# Fitting a nanobody to a MarR-type helix and its neighboring loops

The site on this HTH MarR-type domain-containing protein poses a mixed chemical problem. One helix presents positive, negative, polar and greasy side chains within a few turns, and loops lie alongside it. A nanobody has to cover the nonpolar surface while leaving nearby polar groups with a partner or access to water.

Target sequence: MPDSSTQSPVSSLSTYQMNDSVGYLMSRVKSVMTNLVTQRTQEELGITGTQASMLFMIAVGKCSTAAELAREYGIDASAVTRLLDRVEKRGLLSRVRSIEDRRVVRLELTDEGRALAERLPPIFRSVLDQVLDGFTPEEVGFLKSMLRRILSNYCETAGGSIT

Starting nanobody: QVQLVESGGGLVQAGGSLRLSCTASGRGFRLIKTAWFRQAPGKERDRVSAIYAVPPGTWYHDSVKGRFTISRDNAKNTVYLQMNSLKPEDTAVYYCAAVYEDLEELFTLRLYWGQGTQVTVSS

The predicted pose of the binder on its target:
Amino acid sequence: MPDSSTQSPVSSLSTYQMNDSVGYLMSRVKSVMTNLVTQRTQEELGITGTQASMLFMIAVGKCSTAAELAREYGIDASAVTRLLDRVEKRGLLSRVRSIEDRRVVRLELTDEGRALAERLPPIFRSVLDQVLDGFTPEEVGFLKSMLRRILSNYCETAGGSIT
Amino acid sequence: QVQLVESGGGLVQAGGSLRLSCTASGRGFRLIKTAWFRQAPGKERDRVSAIYAVPPGTWYHDSVKGRFTISRDNAKNTVYLQMNSLKPEDTAVYYCAAVYEDLEELFTLRLYWGQGTQVTVSS
Repeated sequence: MPDSSTQSPVSSLSTYQMNDSVGYLMSRVKSVMTNLVTQRTQEELGITGTQASMLFMIAVGKCSTAAELAREYGIDASAVTRLLDRVEKRGLLSRVRSIEDRRVVRLELTDEGRALAERLPPIFRSVLDQVLDGFTPEEVGFLKSMLRRILSNYCETAGGSIT
Repeated sequence: QVQLVESGGGLVQAGGSLRLSCTASGRGFRLIKTAWFRQAPGKERDRVSAIYAVPPGTWYHDSVKGRFTISRDNAKNTVYLQMNSLKPEDTAVYYCAAVYEDLEELFTLRLYWGQGTQVTVSS
């Protein structure tokens, strides 16, 4: 008598429509944008797009610790530390112990790091202009609204705010 | 900070109607959506309906489609849930919840809850 593996031609893998998946499309768009940013930041600034993004988050005040960056990027703190070690060796940031809690290490940009971060918005804008070429302002607005709607569903189901 | 205040709950006989209101106060925020949830004793909190700000749109749980209607009055900063043809199964504490984008703090979405209002449907 055959077991279920010989009689079950329908598999969850074969019925999943990956090309039409919102999740897959979003992952591919993120990957393409990261690659485009990295091409520019590697050539012009000597850092990867992920490192650039982290410096930008520090520069604008969104993140100030490795733990905050880990949450922002969905990776563990050791991966953040490794990525930032090369940035620190370049003299772009420093680790400073918190006055309020000496066990907390804060990330601060050096003067060179801040100057480099100031060069990032034009690069980000250039990549966005490229990938959004031919979109109308209304289409871009609609896209932003849909992305915010997805995030709002996460707030409800995960029981919290996104900070 | 946003505060949400619900009103309009109460006791009603089966087949009756109630209109819940959820009024928001606060500034420095952009509304993304408002939703109504309900929680009966001993049960998990379930999403009943939602209304989205941009683009406008509504969503209803299958158990309330055709009986409940969600709407928004922008001038009053108030979302309504019109509940018709009420059944004993609709008995629960109803909560409004809203997700806002904080315009004063970068990259921040915030979820706010009201205190809840009791709806009791007697047979």

Numbering is sequential along each chain, with no antibody scheme. Every structure and outcome here comes from computation, and none has been confirmed by experiment. Each mutant is built on and compared with the baseline, the best design up to that point.

## CDR3 and the sides of the helix

Against the starting baseline, the L109N/L111V mutant is predicted to lose heavily on affinity. Both leucines belong to CDR3. L109 rests on the target's L151, C155 and I162 and makes a main-chain hydrogen bond with I162, while L111 covers C155 and G159. The mutant cannot be placed reliably. A polar amide seems a poor match for that greasy patch, but the valine may share the blame.

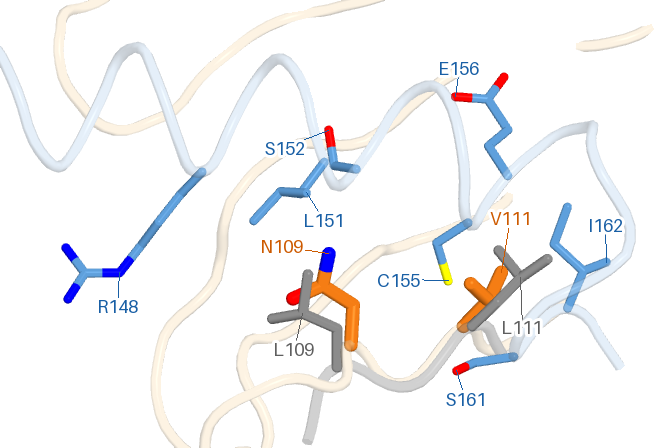
L109N and L111V near target L151, C155 and I162, with old side chains gray, new ones orange and target residues blue. Each close-up shows one of several predicted models, with close polar atoms joined by dashes; the text follows the consensus of the predictions, so the two can differ.

For L109H, the takeaway is that predicted binding deteriorates. Again the model settles on no convincing complex, and this time position 109 alone is responsible. Histidine can still offer its backbone to the target's I162, so I suspect the flat, polar ring fits less well than leucine among the nonpolar side chains.

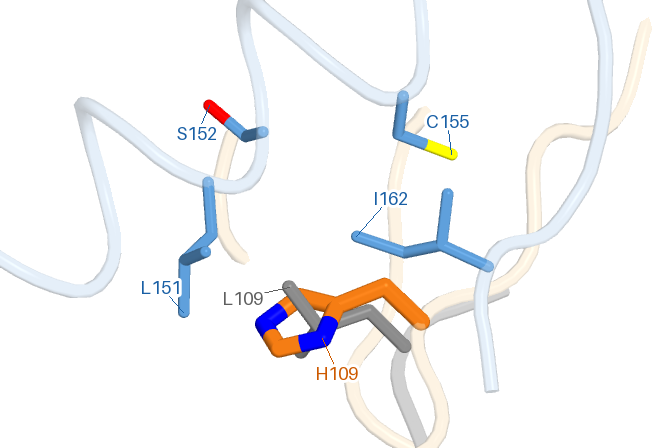
L109H beside target L151, C155 and I162.

The P55I/E101K mutant is computed to destabilize binding. P55, in CDR2, lies against the target's F142 and M146, and its backbone hydrogen-bonds to R149. E101, in CDR3, forms a salt bridge with the target's R148. Lysine would turn that attraction into repulsion, and isoleucine removes proline's restraint on the loop. Either could explain why no dependable pose emerges.

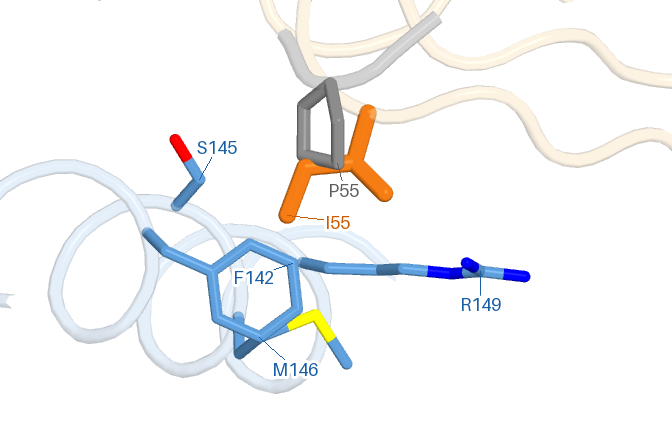
P55I with target F142, M146 and R149.

K33R/L109N/L111I comes out as strongly detrimental to predicted binding. K33, in CDR1, pairs with the target's E156 and hydrogen-bonds to S152 and N153. Arginine keeps the charge but changes the geometry, while the other mutations again disturb both leucines over C155. The placement is uncertain, and with L109N present we cannot judge the two conservative substitutions.

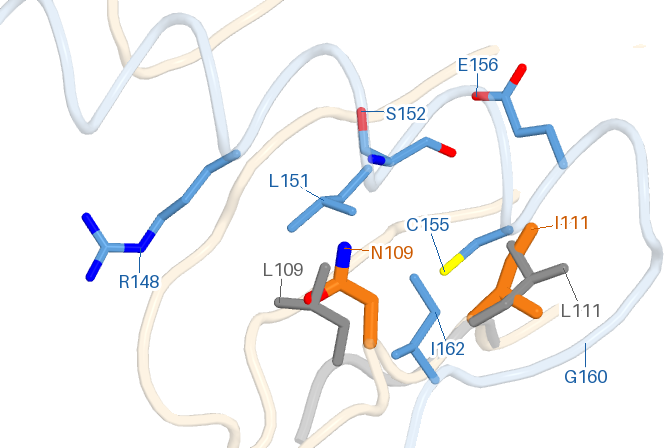
L109N and L111I, laid onto the baseline's pose, near target L151, C155 and I162.

## Around the target's K62 loop

Against the baseline, V54S/F107L wins on predicted affinity. Position 54 in CDR2 keeps its backbone hydrogen bond to the target's S145. In CDR3, F107 leans on the target's K62, whereas L107 touches both M57 and K62 and adds a backbone hydrogen bond to K62. The binder's T108 also gains a hydrogen bond to that lysine. The smaller side chain may let CDR3 settle closer, though the two mutations are not separated here. Both carry forward.

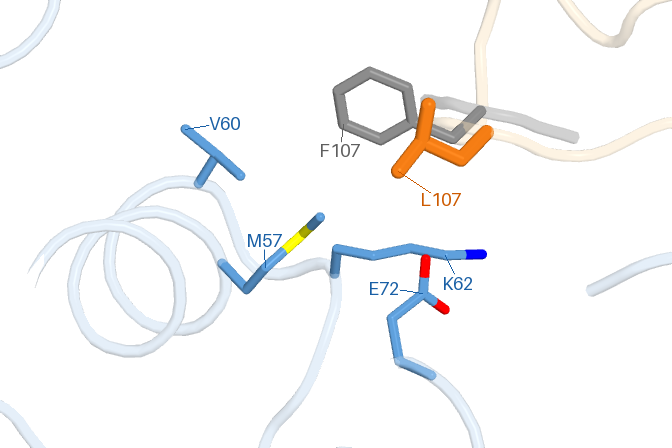
F107L among target M57, V60 and K62.

With L106F, modelled binding deteriorates. The binder's L106 sits on the target's V60 and hydrogen-bonds through its backbone to K62, but phenylalanine only grazes F56, V60 and K62. L107's packing on K62 and T108's hydrogen bond to it also disappear. In this version of the loop, the ring seems to unseat its neighbors.

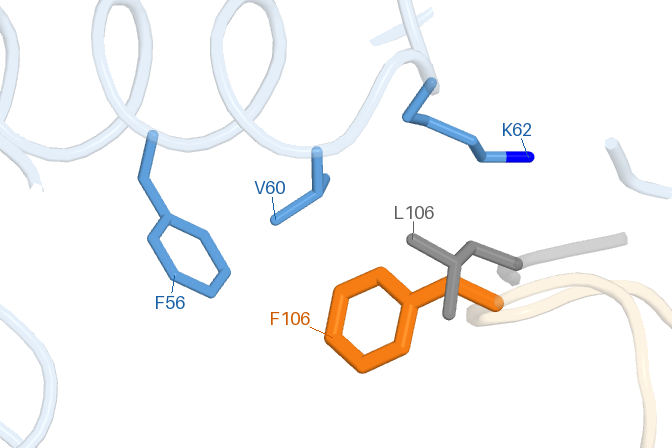
L106F near target F56, V60 and K62.

The verdict on T108S is that it destabilizes the predicted complex. Threonine hydrogen-bonds to the target's K62 and rests against T163. Serine keeps the hydroxyl, yet merely brushes K62, I162 and T163, and the binder's L107 comes off M57 and K62. A new main-chain bond from binder L111 to target G160 does not compensate. Threonine's methyl group may help hold this particular arrangement.

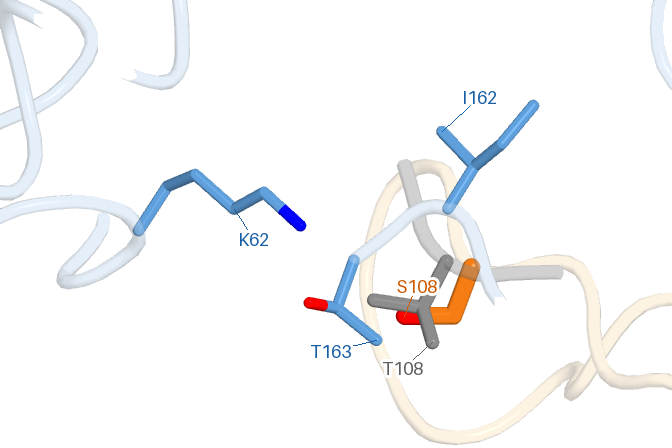
T108S with target K62, I162 and T163.

E105K/R110N proves essentially inconsequential for computed affinity. Position 105 in CDR3 has no persistent target contact with either charge, and N110 settles against the target's S161, which arginine only skims. Nearby, the binder's L107 trades M57 and K62 for L151, and L106 exchanges its hydrogen bond to K62 for packing. Gains and losses appear to cancel, and the baseline stays.

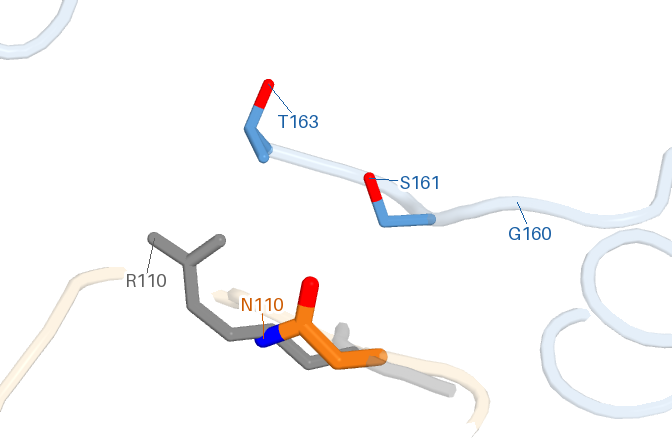
R110N near target G160, S161 and T163.

Against that same baseline, E105K/L106F/T108S is predicted to win on affinity. F106 now lies properly on the target's V60 and K62, while S108 gives up threonine's contacts and just grazes I162. K105 still has no steady partner. The binder's L111 gains the target's E156, though L107 leaves M57 and K62, and L109 leaves C155.

Two of these mutations are unfavorable alone, so the effects do not simply add. Perhaps the smaller residue at 108 lets the loop seat the ring, or the charge reversal at 105 shifts its conformation. The contacts do not settle it, and all three enter the baseline together.

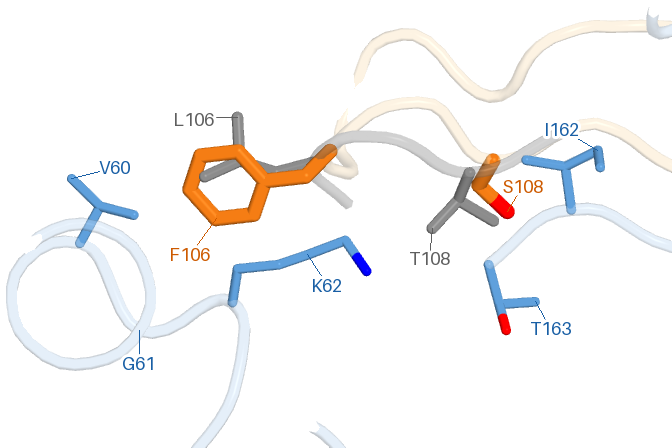
L106F and T108S with target V60, K62 and I162.

## The helix's polar face and the CDR3 contacts

For K33E/F106Y, predicted binding deteriorates sharply. Glutamate replaces the binder's partner for the target's E156 with a like charge, and tyrosine adds a hydroxyl to the ring lying on V60 and K62. No trustworthy pose results. Repulsion is the more obvious suspect, although the tyrosine is not tested separately.

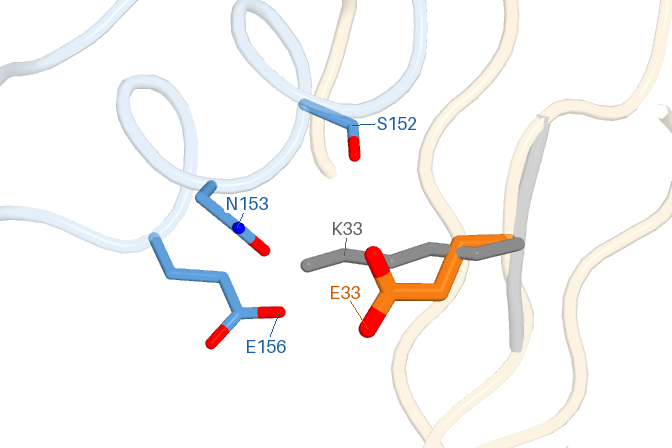
K33E, laid onto the baseline's pose, with target S152, N153 and E156.

The reversion S54V is neutral for modelled binding. In this baseline, serine makes only glancing contact with the target's S145 and R149, and valine rests on S145 to no clear advantage. That hints that F107L drove the earlier paired gain, though CDR3 has changed since. Serine stays.

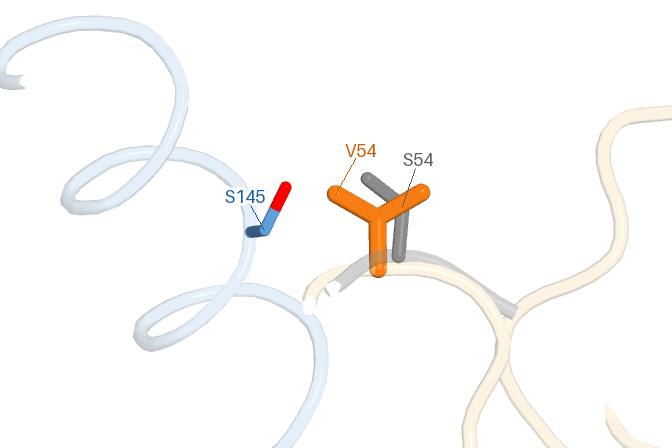
S54V beside target S145.

K33Y/L109E is severely detrimental to predicted binding. Tyrosine cannot reproduce lysine's salt bridge with the target's E156, and glutamate puts a charge where leucine meets L151 and I162. Burying a carboxylate there would mean stripping away its water for little return. The model finds no reliable arrangement, and either mutation might be enough.

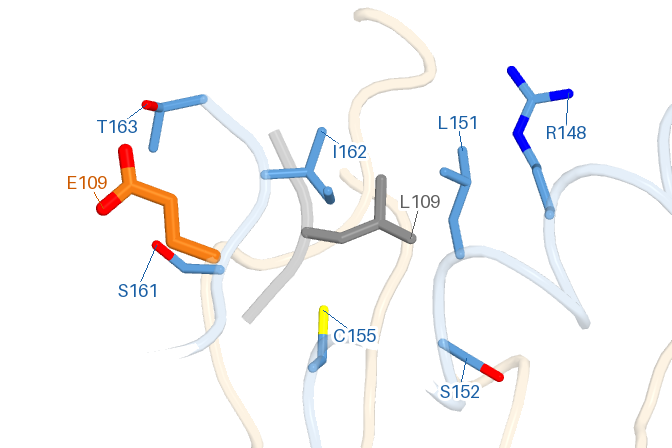
L109E, laid onto the baseline's pose, near target L151, C155 and I162.

Against the baseline, R30E/F106P loses badly on computed affinity. R30, in CDR1, sits close to the target's R148, so an acid looks attractive, but E30 finds no lasting contact. Neither does P106, which forfeits the ring's hold on V60 and K62. The binder's L109 regains C155 and L111 shifts from E156 to G160, without rescuing the result. I suspect the missing ring and proline's backbone constraint, but R30E cannot be cleared.

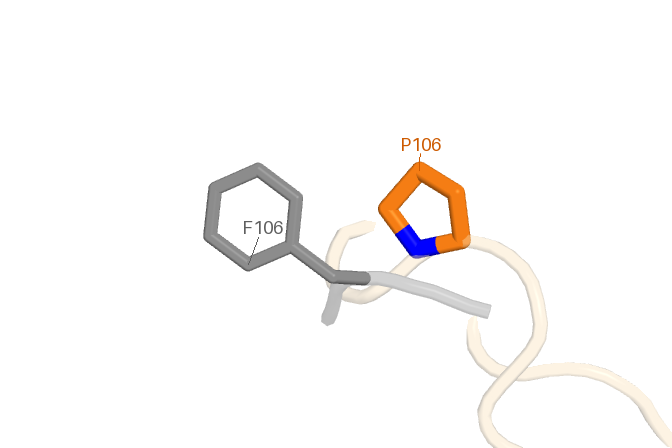
F106P, with the old binder laid onto the new pose and no target residue near enough to draw.

The takeaway for L111A is that predicted binding improves. Leucine touches the target's C155 and E156, whereas alanine keeps only C155, and the binder's L109 also loses L151. These reduced contacts do not explain the gain. Possibly a methyl group is enough to cover C155 and leaves more room around the acidic E156. A111 joins the baseline.

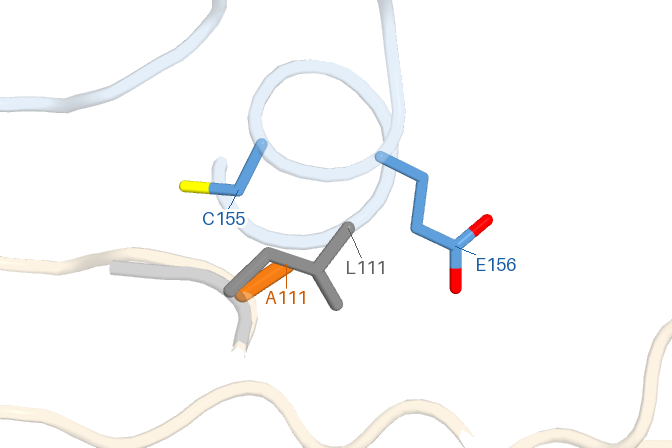
L111A next to target C155 and E156.

Y52F/E101Y/A111D is computed to be greatly destabilizing for binding. Y52, in CDR2, lies against the target's R149, and phenylalanine keeps the ring without its hydroxyl. E101Y removes the salt bridge to R148, while A111D puts an acid by C155, near E156. Those two seem the harsher changes, but with no credible pose I cannot apportion the loss.

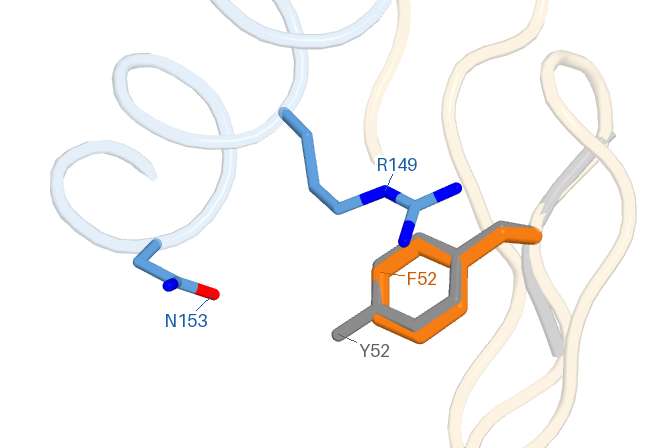
Y52F, laid onto the baseline's pose, with target R149 and N153.

P55M/L109F is also highly detrimental in the prediction. Methionine replaces the compact ring on the target's F142 and M146, and phenylalanine enlarges the residue against I162. Both are hydrophobic, yet the complex has no well-defined placement. Greasiness alone is apparently insufficient at one or both positions, where shape or loop rigidity may matter too.

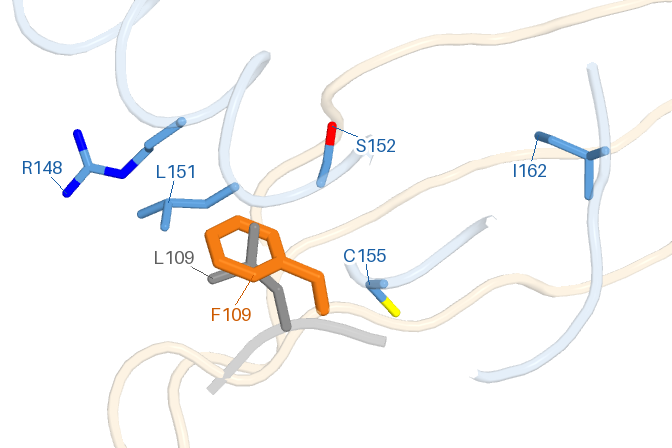
L109F among target L151, C155 and I162.

Against the baseline, L107T is predicted to lose on affinity. By now the binder's L107 rests on the target's I162, and the shorter, more polar threonine makes only faint contact with L151, I162 and T163. The binder's L109 recovers L151, but that does not offset the change. Leucine's nonpolar reach seems useful here.

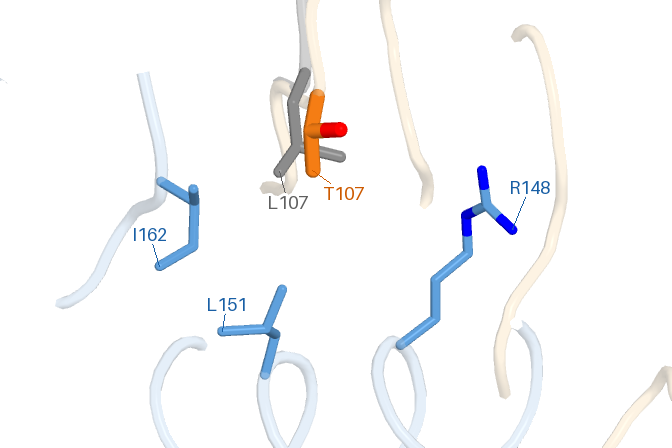
L107T near target R148, L151 and I162.

## What the interface asks of a binder

The best design overall carries V54S, E105K, L106F, F107L, T108S and L111A. Its interface is modelled with confidence, and its predicted binding is far better than the starting nanobody's.

Final sequence: QVQLVESGGGLVQAGGSLRLSCTASGRGFRLIKTAWFRQAPGKERDRVSAIYASPPGTWYHDSVKGRFTISRDNAKNTVYLQMNSLKPEDTAVYYCAAVYEDLEKFLSLRAYWGQGTQVTVSS

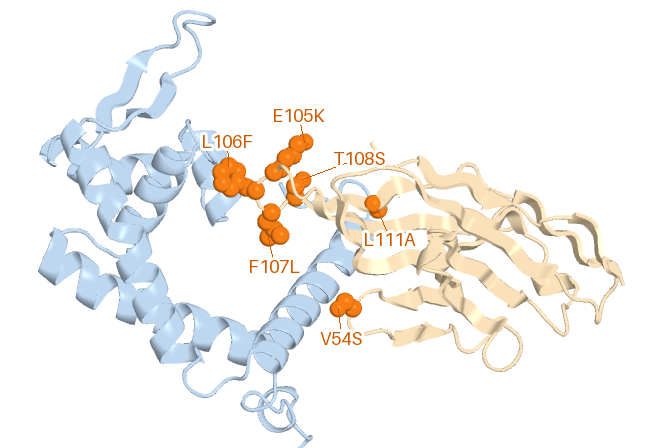
The whole final complex, with the target pale blue, the binder pale orange and side chains that differ from the start as orange spheres.

Along the helix, the predictions favor keeping complementary charges: the binder's K33 and framework R47 at the target's E156, and E101 at R148. Binder P55 covers F142 and M146, Y52 lies on R149, and I32, F37 and V99 supply further packing. Mutants that remove the charge at 33 or 101, or replace P55, all fare worse, though always with other mutations present.

In CDR3, the predictions favor leucines at 107 and 109 against the target's I162, with the main chain of 109 hydrogen-bonded to it, and a small alanine at 111 on C155. Phenylalanine at 106 suits the target's V60, G61 and K62 when introduced with K105 and S108, so treat that stretch as a unit. Position 54 accepts serine or valine.

The computed results argue against polar or aromatic replacements for L109, threonine at 107, and like charges facing the target's R148 or E156 from positions 101 and 33. They also warn against judging a mutation by added contact alone, since trimming a side chain can improve the predicted fit.